# Mutating a minibinder against glutamyl-tRNA amidotransferase

The target was a bacterial glutamyl-tRNA amidotransferase, or possibly one domain of it.

Target sequence: MGDTLKQRIQEDTATAMRAKDKRRLGVLRLVGAAIKQREIDTRVALDDDGSIAVLEKMQKQRRDSQDQFEKGGRPDLAEQEAFEIAVIADYLPTPFTPAEIDTLLGEAIAESGATSLKDMGKVMSLLKLRLQGRAEMGAVSAKVKEKLSKTG

Starting binder sequence: SLAELFSEEDRVNPILAQHIARKVLREAEMEGEDTPEILRALQAFLEKDPESPAAAAAFLERIFERGGPRVREILREAAEEAR

Every structure and binding outcome described here was predicted by computation, and none was measured.

1. Introduced into the starting binder, Q18R was predicted to impair binding. On binder helix 2, the glutamine had only grazed target Q61 and S65, whereas the arginine lay against Q61 and hydrogen-bonded to its backbone. However, binder H19 lost its hydrogen bond to target E81, and binder R22 its bond to target S65, which may have outweighed the gain. The starting sequence remained the working design.

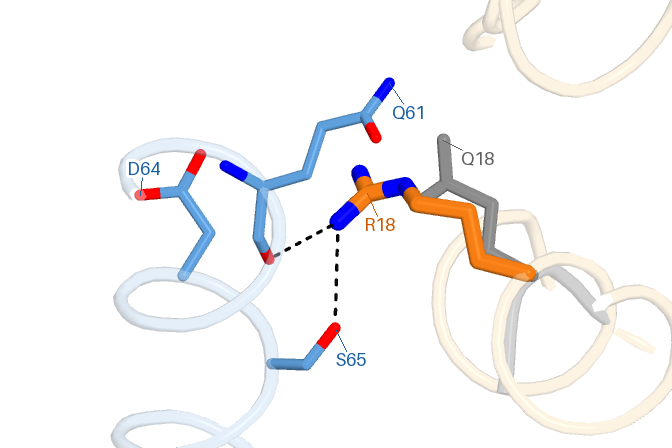
Binder mutation Q18R near target Q61, D64 and S65, with the old side chain in gray, the new one in orange and target residues in blue. Here and below, any dashes link polar atoms that lie close in one sampled model; the text goes by what most predictions agree on, which may be fewer bonds.

2. With N13S, predicted binding was about the same as for the working design. This binder loop asparagine had made only glancing contact with target Q68, so there was probably little to lose when the shorter serine found no lasting partner. The mutation was not kept.

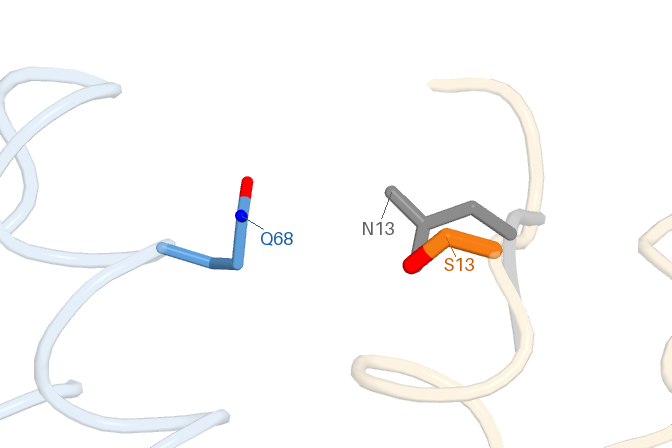
Binder mutation N13S, shown with target Q68.

3. The R22Y and L46V variant was expected to bind far less tightly than the working design. Binder R22 had formed a salt bridge with target E81 and a hydrogen bond with S65, while binder L46, on helix 3, had a backbone hydrogen bond with target Q61. The variant could not be placed reliably on the target and was dropped. Losing the arginine's polar contacts was a plausible cause, though the valine may have contributed.

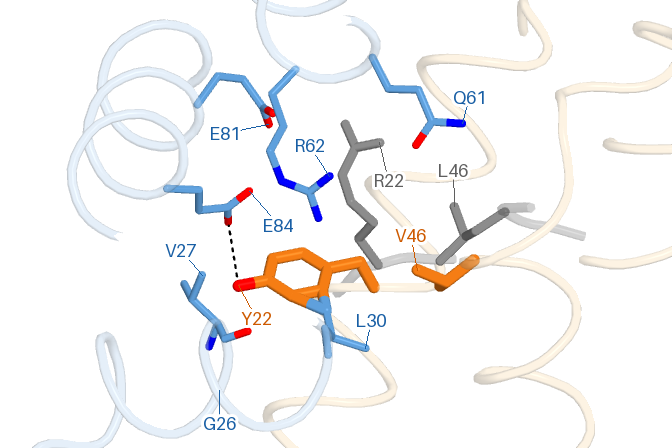
Binder mutations R22Y and L46V, with target residues including L30, Q61, R62 and E81.

4. Together, H19Y and Q43S improved modelled binding. Binder H19 had rested against target F69 and hydrogen-bonded to E81; the tyrosine gave up that bond but reached across F69, L77 and Q80. On binder helix 3, the serine retained the glutamine's contact with target Q37 while letting go of A33 and A34. A larger aromatic ring may have suited the hydrophobic patch around F69, but neither mutation was tested alone. Both entered the working design.

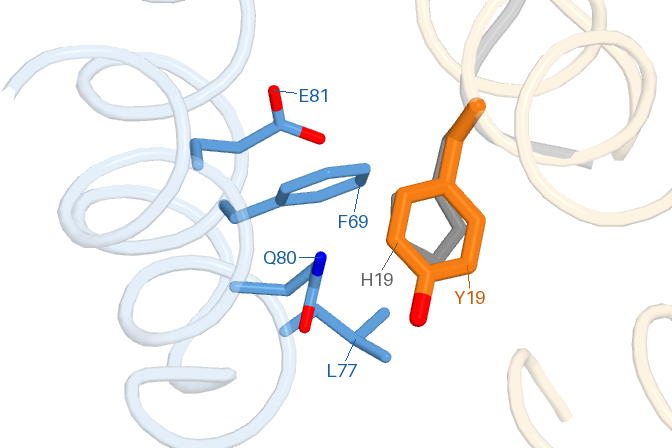
Binder mutation H19Y beside target F69, L77, Q80 and E81.

5. When Q18R was tried on this new working design, predicted binding was essentially unchanged. The arginine again replaced a light touch with packing and a hydrogen bond to the backbone of target Q61, and now also bonded to S65. Its binder neighbours lost no hydrogen bonds this time, which might explain why the earlier penalty disappeared. The working design kept Q18.

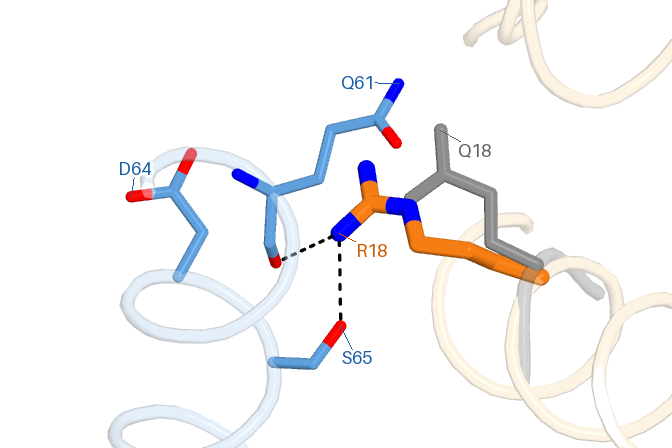
Binder mutation Q18R with target Q61, D64 and S65.

6. The variant carrying E29F and S43K was predicted to bind much more weakly than the working design. Binder E29 had brushed target R29, and the phenylalanine settled against target A33 instead. The lysine only skimmed target A33 and Q37, where the serine had sat against Q37. The binder's C-terminal end also lost contacts with target R74 and L77. Either larger side chain could have disturbed the fit, and both were discarded.

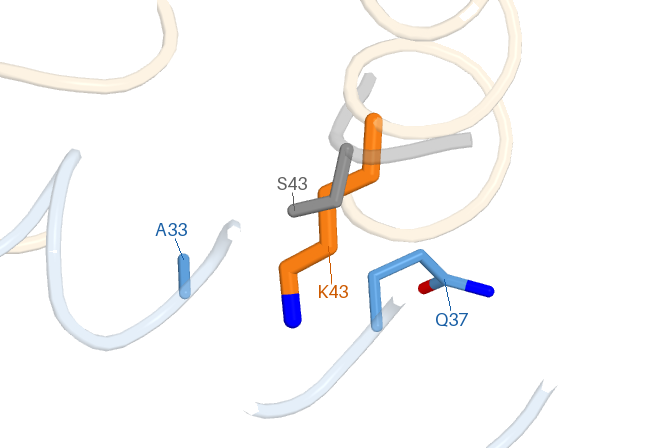
Binder mutation S43K next to target A33 and Q37.

7. Swapping R26E and A44L into the working design did not appreciably alter computed binding. Binder position 26 still lay against target G26 and L30, but its salt bridge with target E84 became a close approach of like charges. The leucine turned a marginal contact with target Q37 into real packing. Either that compensated for the charge reversal or the salt bridge was worth little. Neither mutation was carried forward.

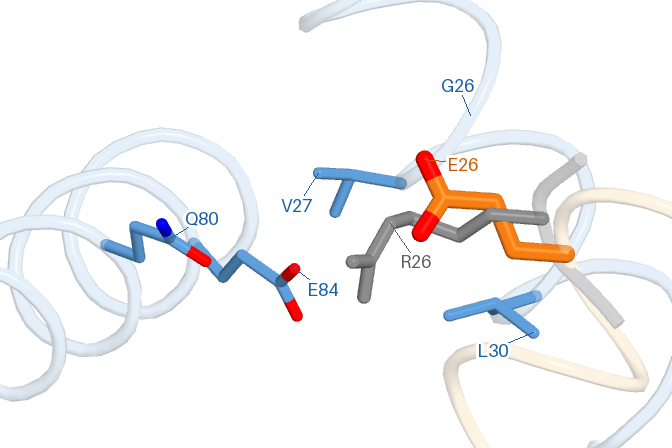
Binder mutation R26E among target G26, L30, Q80 and E84.

8. For S43A, predicted binding stayed level with the working design. The alanine sat only loosely by target A33 and Q37, where the serine had rested on Q37, and binder R40 picked up a contact with target I40. The serine hydroxyl therefore seemed dispensable, although S43 was retained.

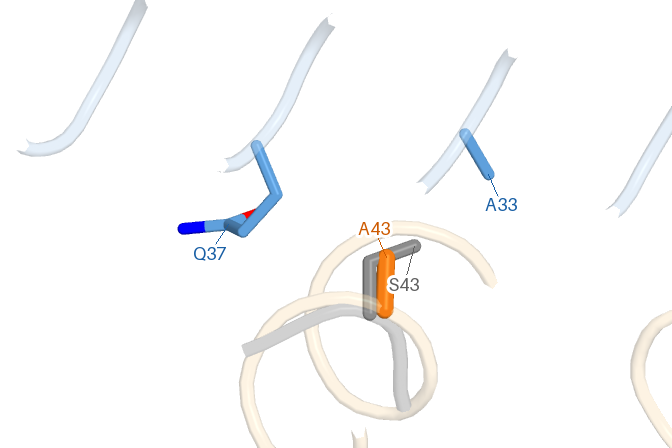
Binder mutation S43A with target A33 and Q37.

9. The E47D variant was expected to bind about as well as the working design. The shorter acid on binder helix 3 lost the contact with target Q37 and the backbone hydrogen bond with K57, but preserved the salt bridge with target R38, still close to the acidic D41. That charge pairing may have mattered more than side-chain length. E47 stayed.

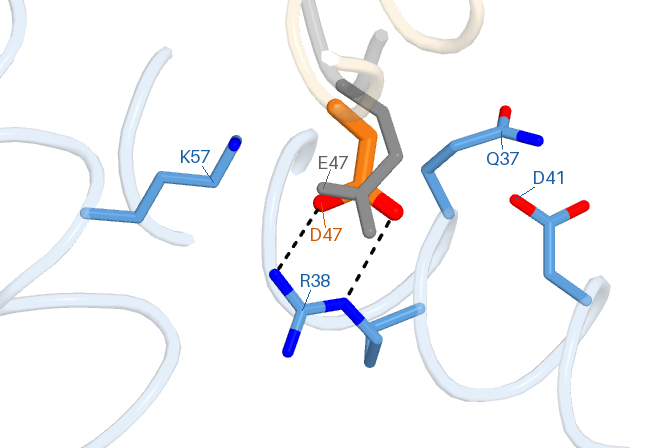
Binder mutation E47D near target Q37, R38, D41 and K57.

10. Placing E51D in the working design made no real difference to predicted binding. Neither acid at this binder loop position held a persistent contact with the target. Nearby, binder E47 gained a salt bridge with target K57 and binder D49 a hydrogen bond with target Q61, without evident benefit. The mutation was set aside.

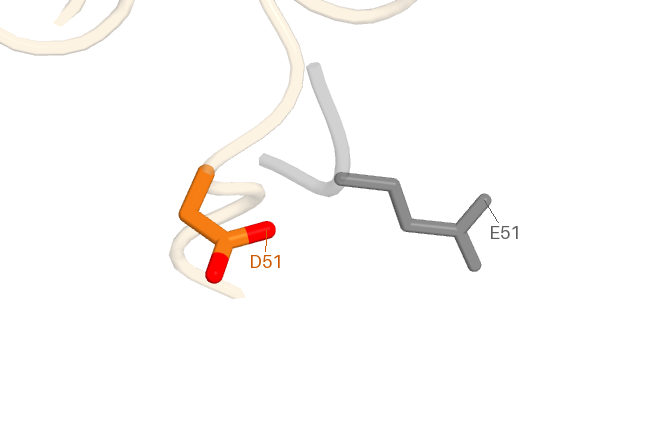
Binder mutation E51D, with the old binder laid onto the new pose and no target residue close enough to draw.

11. With A44K and D49N, modelled binding again matched the working design. The lysine, like the alanine, hardly reached target Q37, and binder loop position 49 exchanged a faint contact with target K57 for one with Q61. Binder E47 gained a salt bridge with K57, while binder L46 lost its backbone bond with Q61. Both mutated positions looked peripheral, and neither change was adopted.

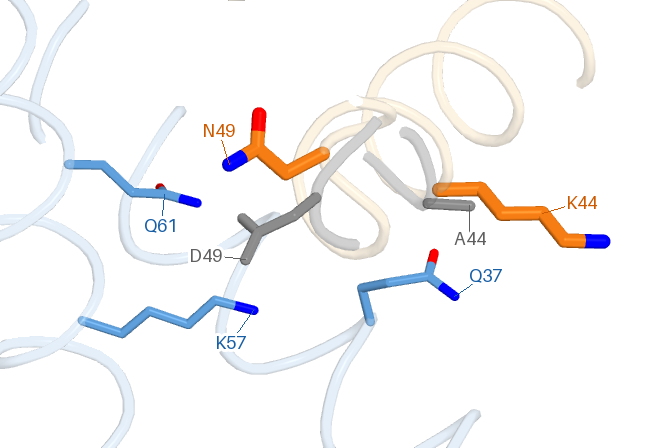
Binder mutations D49N and A44K with target Q37, K57 and Q61.

12. The K48R variant was predicted to bind as tightly as the working design. The binder's loop lysine had just reached target K57, and the arginine made similarly tenuous contact with target D41 and K57. With the charge conserved and no salt bridge formed, there was little reason to expect an effect. K48 was retained.

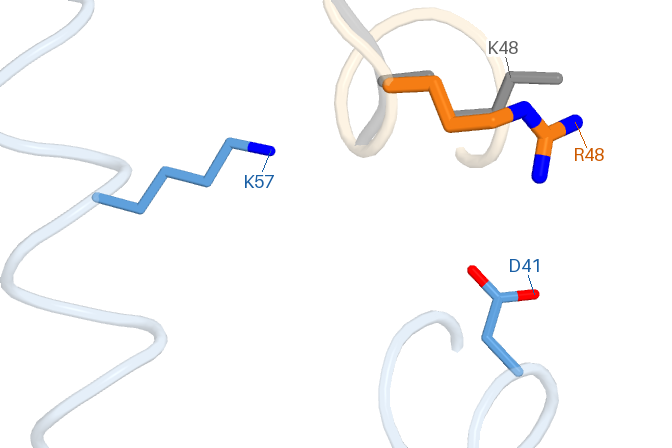
Binder mutation K48R beside target D41 and K57.

13. Introducing L46Y and R83Q severely impaired predicted binding. The tyrosine pressed against target L30 and Q61 without the leucine's backbone hydrogen bond to Q61, and the binder's terminal residue lost its backbone bond with target R74. The whole binder shifted: its R26 left target G26 and L30, and its R22 left target R62 and paired with E84. The bulky ring may have forced this movement, though the terminal change could not be excluded. Both were rejected.

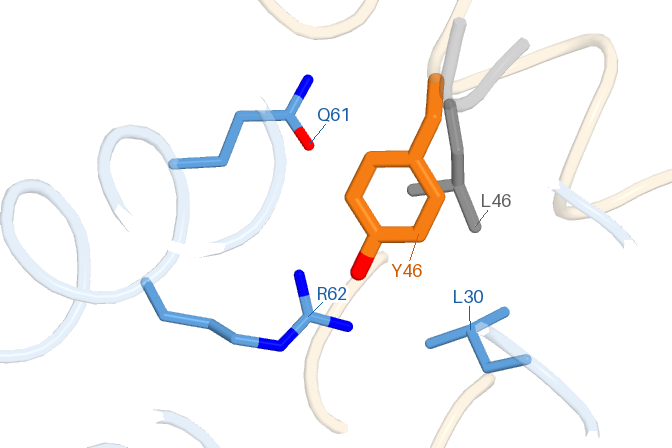
Binder mutation L46Y near target L30, Q61 and R62.

14. With R22D alone, predicted binding deteriorated sharply, and no dependable binding geometry emerged. The binder's arginine had lain against target L30 and R62, hydrogen-bonded to S65 and paired with E81. Aspartate was presumably too short to do the same, and its charge would oppose E81, whatever attraction R62 offered. This also supported the loss of arginine as a cause in variant 3. R22 stayed.

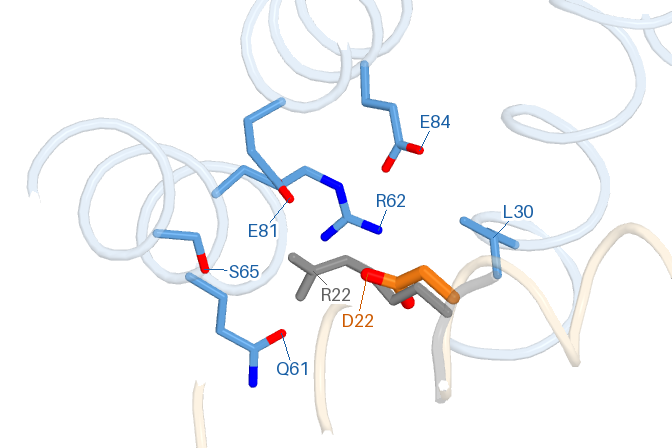
Binder mutation R22D, with the variant laid onto the earlier design's pose, among target L30, R62, S65, E81 and E84.

15. The E29L variant was expected to bind more tightly than the working design. The glutamate on binder helix 2 had scarcely engaged target R29, whereas the leucine nestled against R29 and L30 and made a backbone hydrogen bond with R29. It probably suited the nonpolar surface formed by L30 and the arginine's aliphatic stem. Binder N13 also gained a hydrogen bond to target Q68, although some packing elsewhere was lost, including that of binder Y19 with target L77. E29L joined the working design.

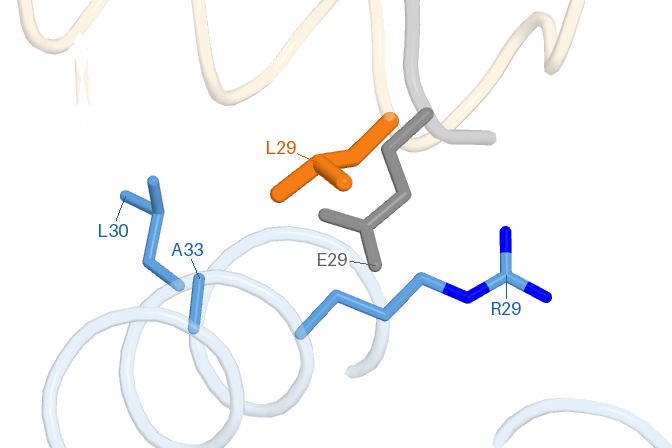
Binder mutation E29L beside target R29, L30 and A33.

16. Adding I15V and A44K left computed binding about where it was. The valine covered the same target residues as the isoleucine, D64, S65 and Q68, suggesting that a smaller branched side chain was enough. The lysine, like the alanine it replaced, stayed at the fringe of target Q37. Neither was kept.

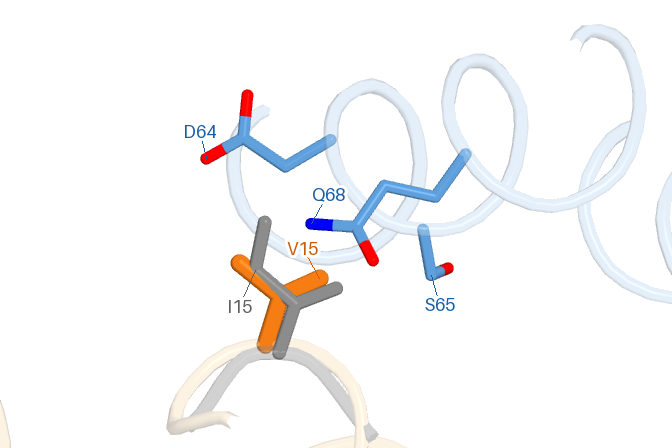
Binder mutation I15V with target D64, S65 and Q68.

17. For L29F with L46M, predicted binding fell far below that of the working design. The phenylalanine still touched target R29 but lost the leucine's backbone bond and its contact with target L30, and neighbouring binder M30 came away from target L25. The methionine preserved the backbone bond with target Q61. Since variant 6 also carried F29, the ring was the likelier cause, though it was never tested alone. The pair was dropped.

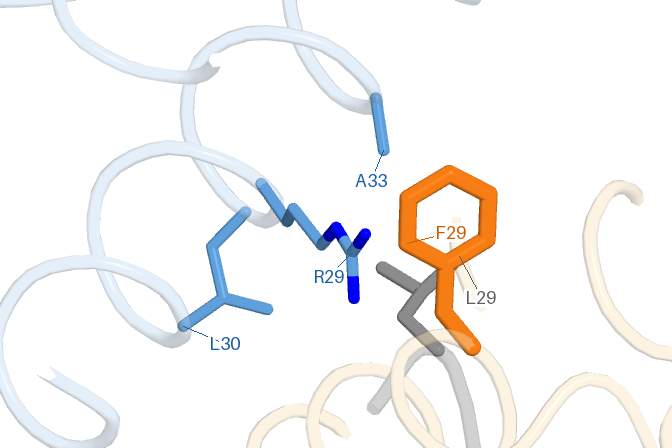
Binder mutation L29F near target R29, L30 and A33.

18. The R26Y and L29V variant was predicted to bind less tightly than the working design. The tyrosine stayed against target G26 and L30 but traded the salt bridge with E84 for a hydrogen bond to the backbone of target K22. The valine held on to target R29 but no longer reached L30. Because that salt bridge had been lost without net cost in variant 7, the shorter valine was a reasonable suspect. Neither mutation was carried forward.

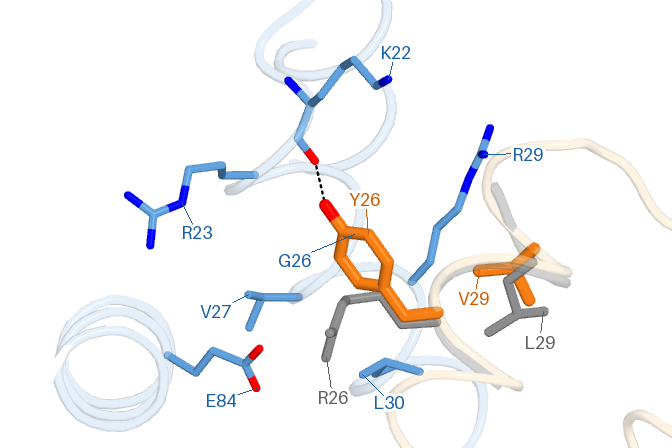
Binder mutations R26Y and L29V, with target residues including K22, G26, R29, L30 and E84.

19. Swapped into the working design, L16R and S43R had little effect on modelled binding. Binder position 16 remained only loosely associated with target Q68 and F69. Binder R43 extended along target A33, K36 and Q37 and hydrogen-bonded to Q37, which the serine had merely rested against. Those gains may have been offset by the like charge of K36 and by binder R22 losing its bond to target S65. The working design was left as it stood.

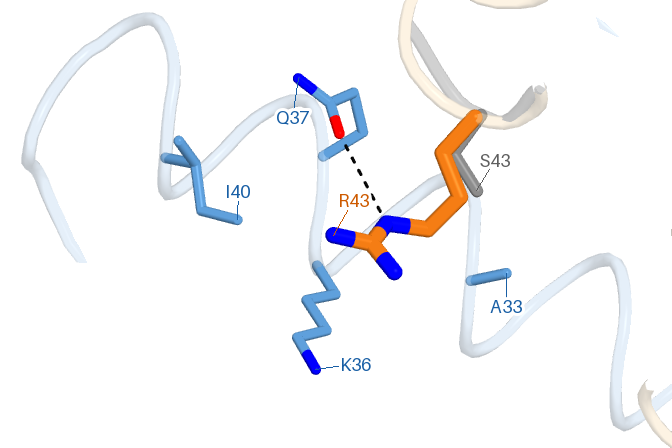
Binder mutation S43R with target A33, K36, Q37 and I40.

The best design overall was variant 15, which carried H19Y, E29L and Q43S. It was predicted to bind far better than the starting design, and its interface was modelled with confidence.

Final binder sequence: SLAELFSEEDRVNPILAQYIARKVLREALMEGEDTPEILRALSAFLEKDPESPAAAAAFLERIFERGGPRVREILREAAEEAR

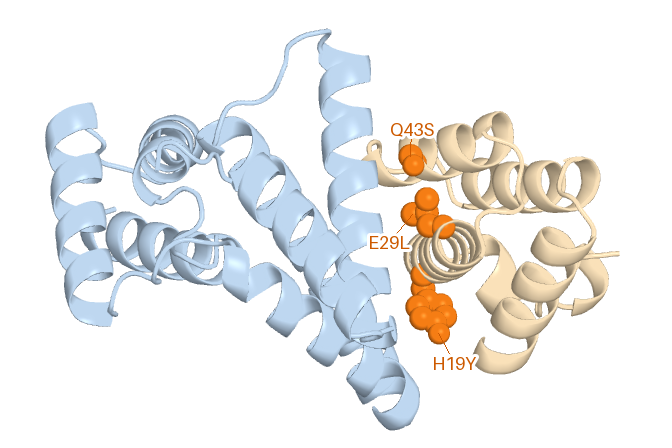
The final complex, with the target in pale blue, the binder in pale orange and the side chains that differ from the start as orange spheres.

Against this target, the predictions favored a binder whose helix 2 combined a polar anchor with well-fitted hydrophobic side chains. The clearest requirement was arginine at binder position 22, reaching target S65 and E81. Leucine at binder position 29, against target R29 and L30, was the only mutation to improve predicted binding by itself. Tyrosine at 19, over target F69, was favored jointly with serine at 43. Binder L25, R26 and M30 covered the target helix from K22 to L30, and either isoleucine or valine served at 15.

On helix 3, the models supported keeping binder L46, with its backbone bond to target Q61, and accepted either acid at 47 opposite target R38. Binder position 43 tolerated serine, alanine or arginine, and the mutations at 44 and in the loops brought no net gain. The predictions argued most directly against replacing binder R22. Less certainly, because these came paired with other mutations, they also argued against phenylalanine or valine at 29 and a bulky aromatic ring at 46.